# Reading a nanobody interface on a DUF4440 protein

The target is a DUF4440 domain-containing protein from Cyanobacteriota, and the binder is a 119-residue nanobody.

Target sequence: MNSVMIETIRNFSKRWNEMSATKNLSGMVALYATDTLWLPPNDARSIGTIAVRETYERLFQAQNISLVHTTDNIMVSKLGDMATEIGAYELSMDTPQGEFKDKGKYFFLLIKVDGEWKIAADMFNSDKPVLEQRS

Starting nanobody: EVQLQESGGGLVQAGGSLRLSCAASGRTDSIRTMGWFRQAPGKEREFVAEIMFTFNVPYYADSVKGRFTISRDNAKNTVYLQMNSLKPEDTAVYYCAAKLLGAKSYGYWGQGTQVTVSS

A model of the two together, with the target as the first chain:
């Protein structure tokens, strides 16, 4: 039972990567719950899919964009109605000054909505050090 | 409401450099993108650069690619435009602008700072 549920979450992660690889904006946004929590680094949180859509819309328009998740850990609730996924992300794209690259980690809270897994919260941040503050 | 304050403009010889700063204050929680626009006398305002807050992804107009760099100091709600290899054609008033979550266009603008590049 637990191993079957873990495999279901791995399949969810594969679908997330597929939406990213094919730059499928509508498919990507559909993986998020309608009241999802968007939890970016060093910014205020937001609720709902507007921030999700705007973020991926801009990323998918970038030249040679690649955003990939690698799953490190999955935990599933006893009832199989909630799960967590922790992993690493790698982001690259072309800019006028060369290739932009970033690596970091993400945390998904997943809930089951009408038989489908959805991201209820997405927290992430870069592994890069915070830039020196300017005075 | 959101207030934007530019600084760093001035007079510089061609080939020189300037760094513009834009500090955001007020109700900044909903800002998701900040950018720079410029307007030369008798011309329409044009896009220069912007930075998307999620990952700090920069975007540039073709005319400034490779010469200008936009960056963000999240802790200070401040965006910078480093302008290198300046040309007389870069002479303009430079405006900082902010776009809120859900907005289709930039809704908040600074007063502008003059950049003059002499030959």
């Amino acid at each position: 039972m637990n191993s079957v549920m873990i495999e279901t979450i791995r399949n969810f992660s594969k679908r997330w990567n597929e939406m990213s690889a094919t730059k499928n904006l509508s498919g990507m946004v559909a993986l998020y719950a309608t009241d999802t929590l968007w939890l970016p680094p060093n910014d205020a949180r937001s609720i709902g899919t507007i921030a999700v859509r705007e973020t991926y819309e801009r990323l998918f328009q970038a030249q040679n964009i690649s955003l990939v998740h690698t799953t490190d850990n999955i935990m599933v609730s006893k009832l199989g109605d909630m799960a967590t996924e922790i992993g690493a992300y790698e982001l690259s794209m072309d800019t006028p000054q060369g290739e932009f690259k970033d690596k970091g980690k993400y945390f998904f809270l997943l809930i089951k909505v009408d038989g489908e897994w959805k991201i209820a919260a997405d927290m992430f941040n870069s592994d890069k050090p915070v830039l020196e503050q300017r005075s | 409401e959101v207030q934007l304050q530019e600084s760093g403009g001035g007079l510089v010889q061609a080939g020189g450099s300037l760094r513009l700063s834009c500090a955001a204050s007020g109700r900044t929680d909903s800002i998701r993108t900040m950018g720079w626009f410029r307007q030369a006398p008798g011309k329409e305002r044009e896009f220069v650069a912007e930075i998307m807050f999620t990952f700090n992804v920069p975007y540039y107009a073709d005319s400034v690619k490779g010469r200008f760099t936009i960056s963000r100091d999240n802790a200070k709600n401040t965006v910078y435009l480093q302008m290198n290899s300046l040309k007389p054609e870069d002479t303009a008033v430079y405006y900082c602008a902010a776009k809120l979550l859900g907005a289709k266009s930039y809704g908040y603008w600074g007063q502008g700072t003059q950049v003059t590049v002499s030959s």

Residues are numbered sequentially along each chain, without an antibody numbering scheme. Every structure and outcome here is computed, and none is measured.

The target's site includes a helix carrying Thr55, Arg58 and Leu59, strands bearing Tyr89, Leu91, Met93 and Phe124, and loops around Asp43 and Pro96. The nanobody meets it mainly through CDR2, with help from CDR3 and the framework. Each mutant is built on the current lead, initially the starting design, and compared with it.

## M52L, F53R and F55L

Following these CDR2 substitutions, predicted binding is reduced. In the lead, the binder's Met52 rests on the target's Arg58 and Leu59, Phe53 on target Asp43, and Phe55 among hydrophobic side chains. The mutant has no reliable pose, and the blame cannot be divided.

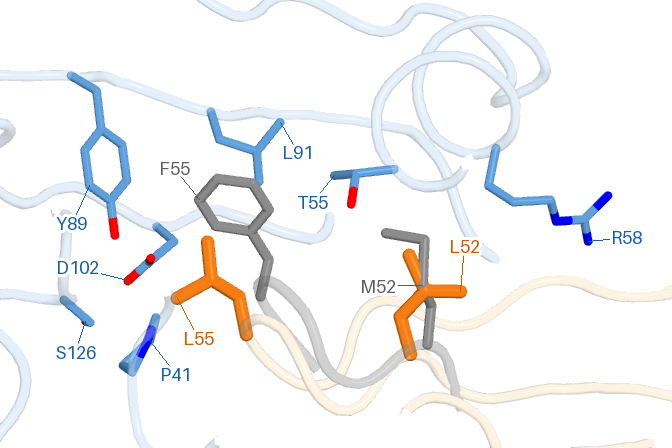
F55L and M52L near target Arg58, Tyr89 and Leu91, with old side chains gray, new ones orange and target residues blue. Throughout, dashed lines are the polar contacts of just the one model drawn; only those that persist from model to model count as bonds in the text.

## D29E

Were the binder to take on D29E, binding would be expected to improve, and this becomes the current lead. Both acidic side chains, in CDR1, only graze the target's Ala44, so the contacts do not explain the gain.

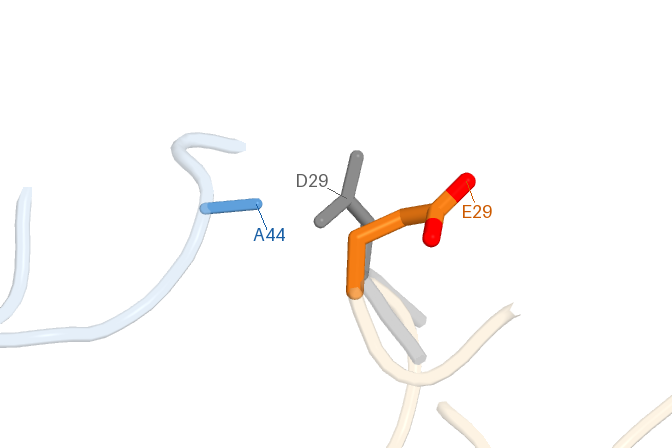
D29E beside target Ala44.

## L101F and A103D

These CDR3 substitutions make predicted binding much worse, with no dependable pose. The binder's Leu101 lay against target Ile50 and Ala51, and its Ala103 brushed target Glu54. A bulky ring may fit poorly, or aspartate may repel the glutamate.

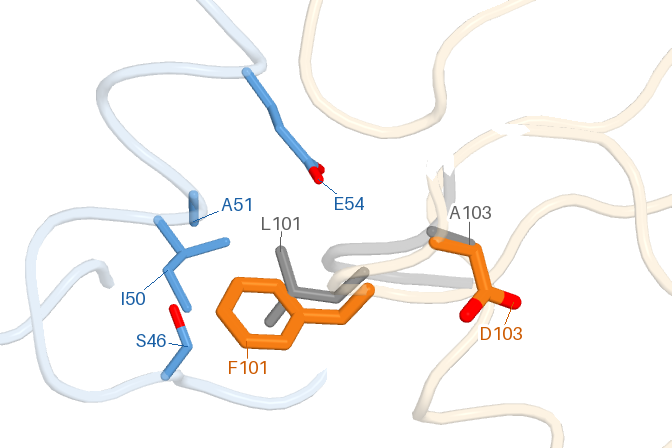
L101F and A103D, laid onto the earlier pose, near target Ile50, Ala51 and Glu54.

## T54L and Y59N

The T54L, Y59N mutant is a far worse predicted binder than the current lead. The binder's Thr54 sat against target Thr55 and Phe124, while its Tyr59 lay on target Arg58 and hydrogen-bonded to that residue's backbone. No convincing pose emerges, perhaps because leucine is too large or asparagine covers too little.

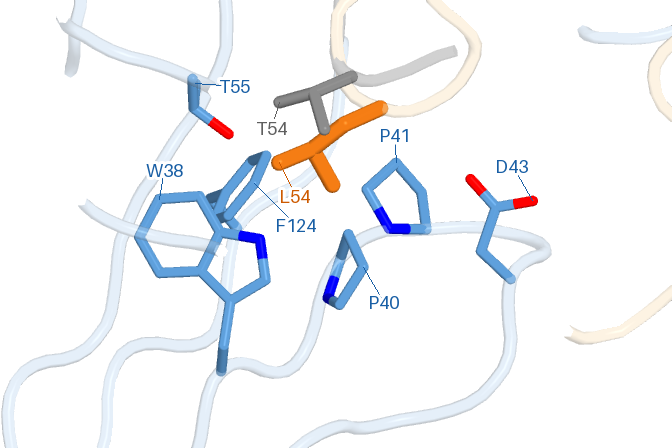
T54L, laid onto the earlier pose, near target Trp38, Thr55 and Phe124.

## F53R and Y59I

With F53R and Y59I, modelled binding falls sharply and the pose is uncertain. Arginine might seem a natural partner for the target's Asp43, but this mutant gives up two aromatic rings, one on Asp43 and one on target Arg58. Either loss could matter.

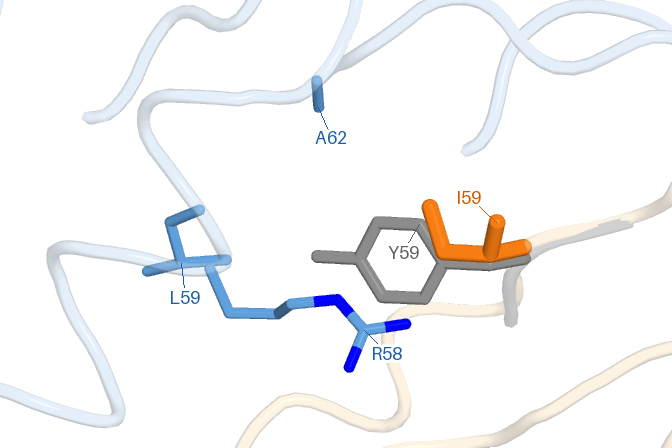
Y59I, laid onto the earlier pose, near target Arg58, Leu59 and Ala62.

## M52L, F55Y and N56Q

Taking on these CDR2 substitutions improves predicted binding, and all are carried forward. The binder's Tyr55 keeps phenylalanine's contacts with target Leu59, Tyr89, Leu91 and Phe124, and also reaches Leu67. Its Leu52 stays on target Arg58 and Leu59, its Val57 gains Leu59, and Gln56 remains peripheral. Fuller packing plausibly helps, though no substitution is isolated.

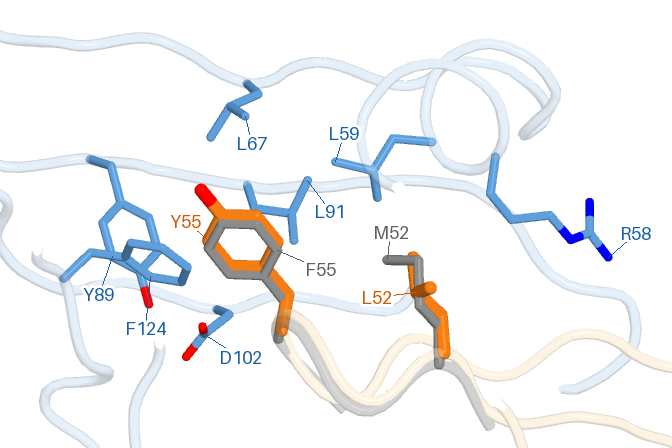
F55Y and M52L among target Arg58, Leu59, Leu67, Tyr89 and Phe124.

## V57I, Y59W and L101M

This trio makes the nanobody bind much worse in the prediction. Its Ile57 adds target Leu91 and Phe100, Trp59 adds target Met93 but loses the backbone hydrogen bond, and Met101 trades target Ile50 for Ser46. The binder's Leu52 also leaves target Leu59, suggesting that extra bulk disturbs the existing fit.

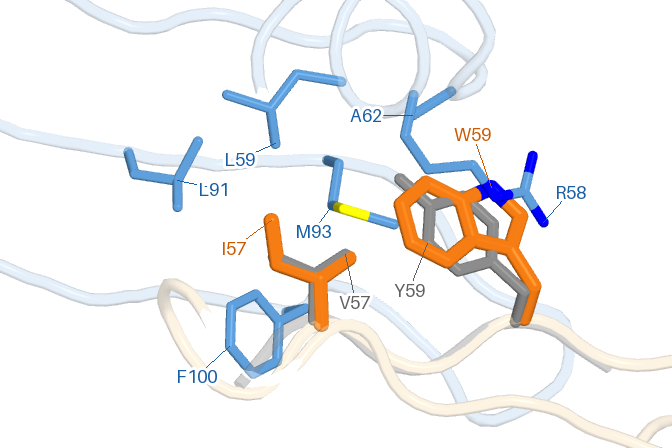
V57I and Y59W near target Arg58, Leu91, Met93 and Phe100.

## L52S

The L52S mutant is predicted to be far weaker than the current lead, and it finds no reliable pose. Small, polar serine probably cannot cover the target's Leu59 and the hydrocarbon stretch of its Arg58 as leucine or methionine can.

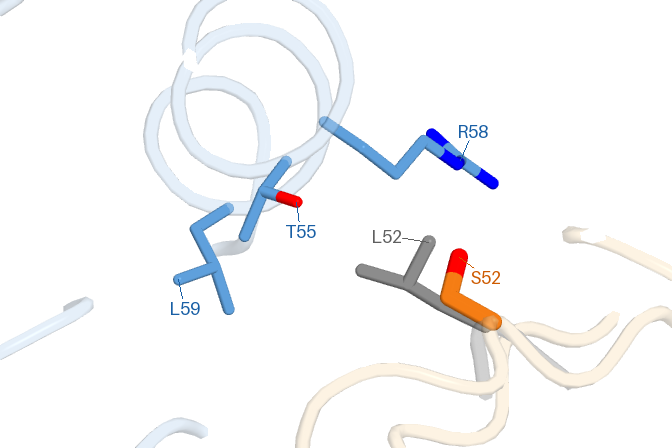
L52S beside target Thr55, Arg58 and Leu59.

## V57L

Following V57L, computed binding is greatly reduced. Leucine keeps target Leu59 and Met93 and adds Phe100, but the binder's Leu52 again loses target Leu59, and its Lys99 approaches the like-charged target Arg58. Anything larger than valine may push the loop out of place.

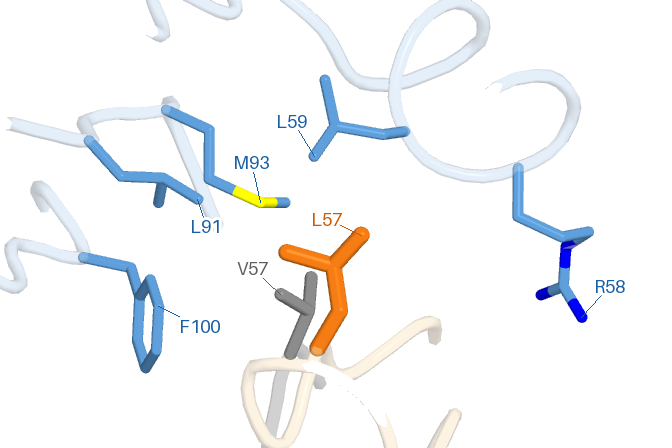
V57L near target Leu59, Met93 and Phe100.

## Y59E and L101F

Were the binder to adopt Y59E and L101F, a large loss of binding would be expected. Glutamate could in principle pair with the target's Arg58, but it replaces a ring lying on target Arg58 and Ala62, while phenylalanine adds bulk by target Ile50 and Ala51. The pose is too uncertain to separate these effects.

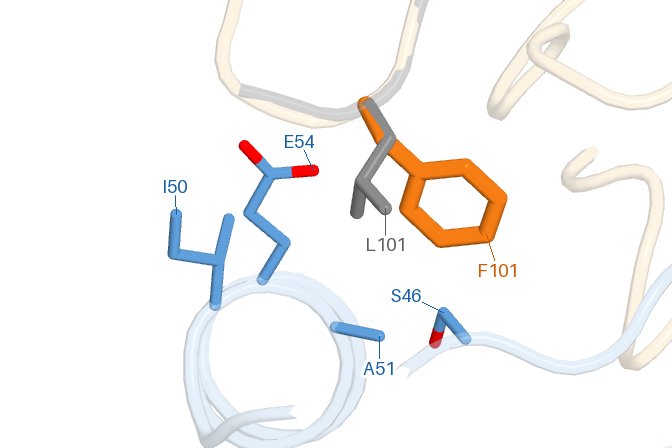
L101F, laid onto the earlier pose, near target Ser46, Ile50 and Ala51.

## Y55W

Y55W makes predicted binding much worse. Tryptophan keeps tyrosine's partners and adds the target's Thr55 and Tyr56, yet the binder's Leu52 and Val57 both lose target Leu59. The larger ring seems to gain its contacts at its neighbors' expense.

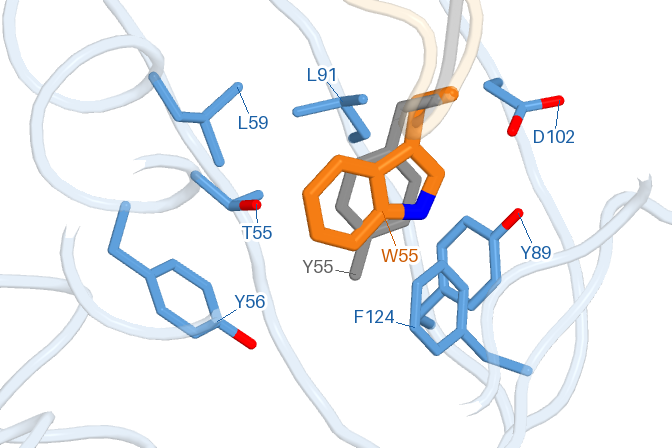
Y55W among target Thr55, Tyr56, Leu59, Tyr89 and Phe124.

## Y59F

The Y59F mutant is a better predicted binder and becomes the current lead. Removing the hydroxyl costs the hydrogen bond to the target's Arg58 backbone, but the ring stays on Arg58 and Ala62 and gains target Met93. The binder's Val57 also reaches target Phe100. Nonpolar packing without added bulk appears to outweigh that bond.

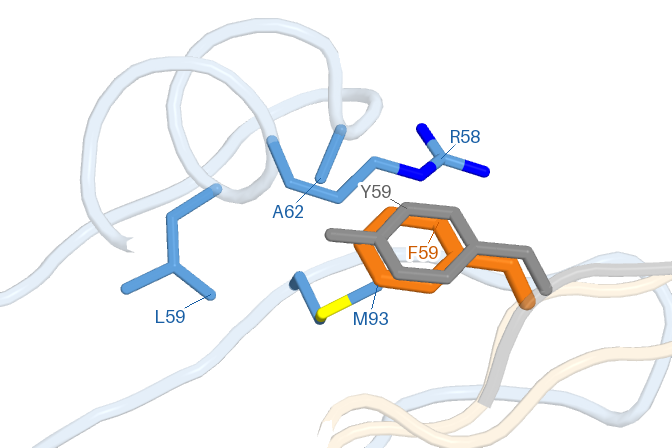
Y59F near target Arg58, Ala62 and Met93.

## F53N, Y55H and A103Q

After these substitutions, modelled binding drops steeply. The binder's Asn53 hydrogen-bonds to target Asp43 and its His55 to target Tyr89, while Gln103 stays marginal. However, His55 loses target Leu59 and Leu67. The binder's Arg72 also loses its salt bridge to Asp43, and its Arg32 a hydrogen bond to the target's Ala44 backbone. The new bonds apparently cannot compensate.

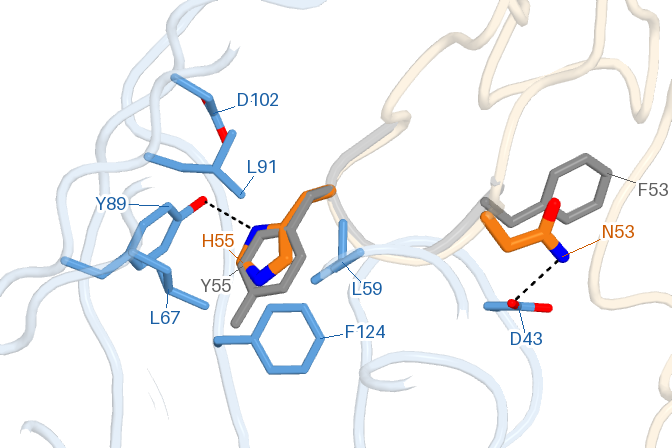
Y55H and F53N near target Asp43, Leu59, Leu67 and Tyr89.

## E29D

Were the binder to revert through E29D, predicted binding would stay about the same, so the lead keeps Glu29. Aspartate sits somewhat more firmly on the target's Ala44, to no evident benefit. This tempers the earlier gain from D29E.

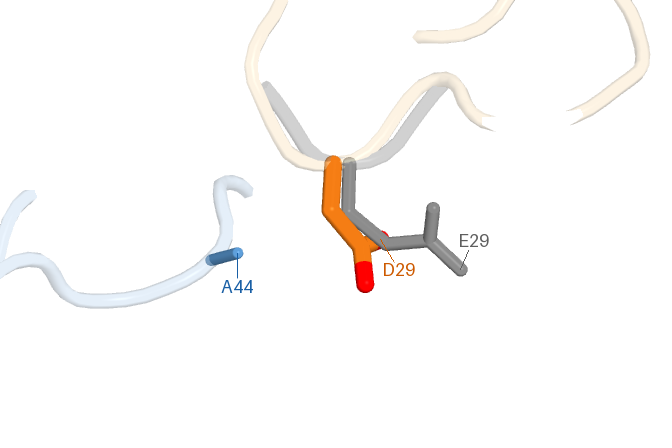
E29D beside target Ala44.

## Y55S

Y55S makes the nanobody a much poorer binder in the prediction, with no trustworthy pose. Serine retains a hydroxyl but probably leaves empty the hydrophobic pocket lined by target Leu59, Leu67, Tyr89, Leu91 and Phe124.

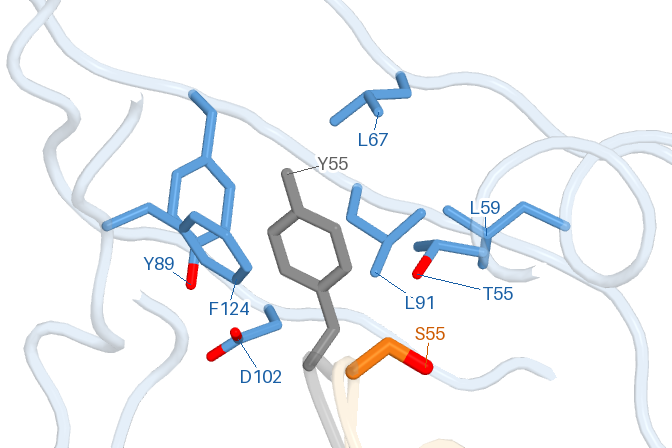
Y55S among target Leu59, Leu67, Tyr89, Leu91 and Phe124.

## Y55F and F59Y

This double reversion is predicted to bind far worse than the current lead. The binder's Phe55 loses target Leu67, and its Tyr59 regains the backbone hydrogen bond but loses target Ala62 and Met93. Its Leu52 and Val57 also leave target Leu59. The two rings are evidently not interchangeable between these positions.

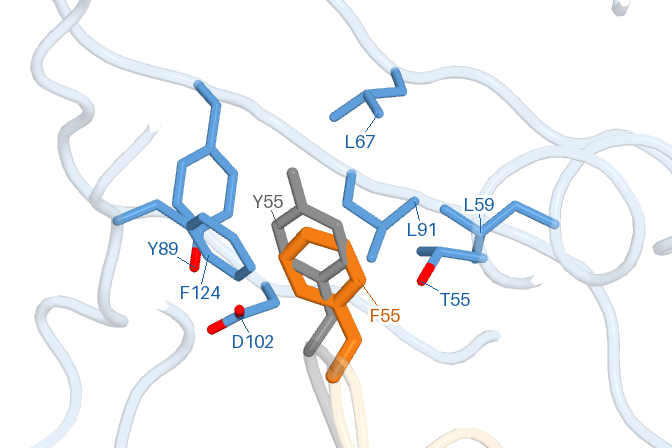
Y55F near target Leu59, Leu67 and Tyr89.

## T54P and S105G

Following T54P and S105G, predicted binding is enhanced, and both enter the lead. The binder's Pro54 gives up a hydrogen bond to target Thr55 but still rests on Thr55 and Phe124, and adds target Trp38. Its Tyr55 gains target Thr55, while Val57 loses target Phe100. Compact proline may fit well and stiffen CDR2. Position 105 in CDR3 makes no lasting contact with either side chain, though glycine could help indirectly.

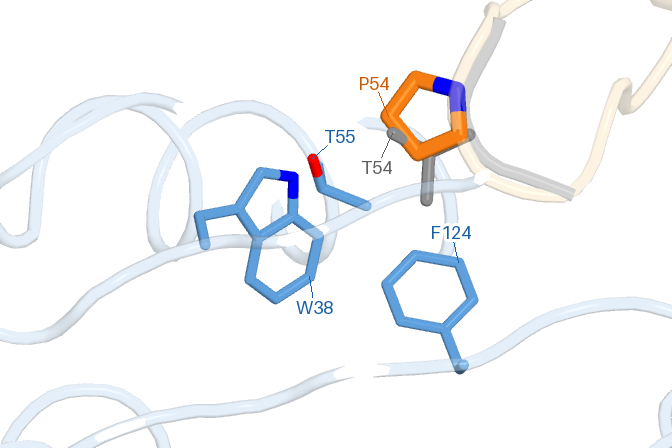
T54P near target Trp38, Thr55 and Phe124.

## Y55W, L101F and A103I

Were the binder to take on this set, predicted binding would fall greatly. Its Trp55 adds target Trp38 and Tyr56, Phe101 loses target Ile50, and Ile103 only skims target Glu54. The binder's Arg32 gains a salt bridge to Glu54, but its Phe59 leaves target Met93 and framework hydrogen bonds to target Gln97 disappear. Added bulk may again shift the fit.

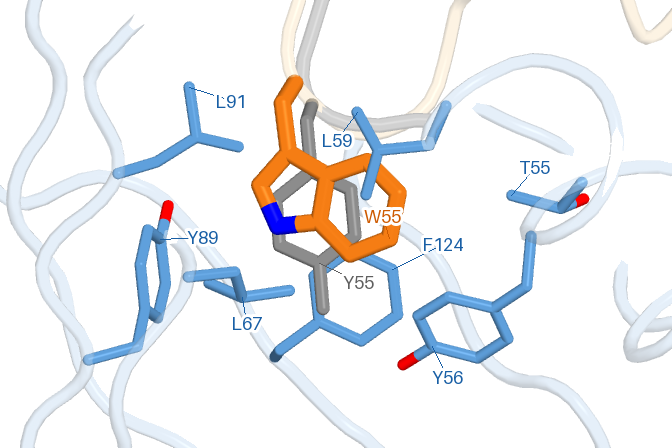
Y55W among target Thr55, Tyr56, Leu59 and Phe124.

## What this target wants

The best design carries D29E, M52L, T54P, F55Y, N56Q, Y59F and S105G. It is predicted to bind far better than the start, with a confidently modelled interface.

Final nanobody: EVQLQESGGGLVQAGGSLRLSCAASGRTESIRTMGWFRQAPGKEREFVAEILFPYQVPFYADSVKGRFTISRDNAKNTVYLQMNSLKPEDTAVYYCAAKLLGAKGYGYWGQGTQVTVSS

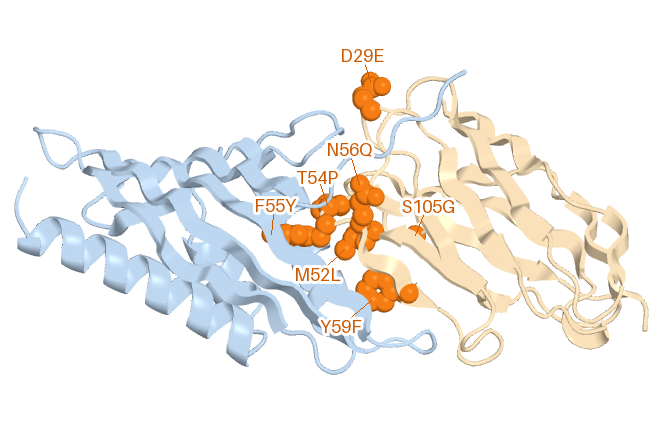
The final complex, with the target pale blue, the binder pale orange and side chains that differ from the start as orange spheres.

The predictions favor a closely fitted, largely hydrophobic CDR2. Binder position 55 does best with tyrosine in the pocket between target Leu59, Leu67, Tyr89, Leu91 and Phe124, and position 59 with phenylalanine across target Arg58, Ala62 and Met93. Around them, the models prefer a medium nonpolar side chain at 52, valine at 57 and a compact residue at 54, where proline's benefit is not isolated.

Every mutant replacing the binder's Phe53 or Leu101 fares worse, though always alongside other substitutions. The final model also holds salt bridges from binder Glu50 to target Arg58 and binder Arg72 to target Asp43, plus framework backbone hydrogen bonds to target Gln97, none tested directly.

The predictions disfavor serine at binder positions 52 and 55, tryptophan at 55, enlarging 57, and trading aromatic packing for polar side chains. Extra contacts tend to disappoint when they pull neighboring binder residues off the target's Leu59.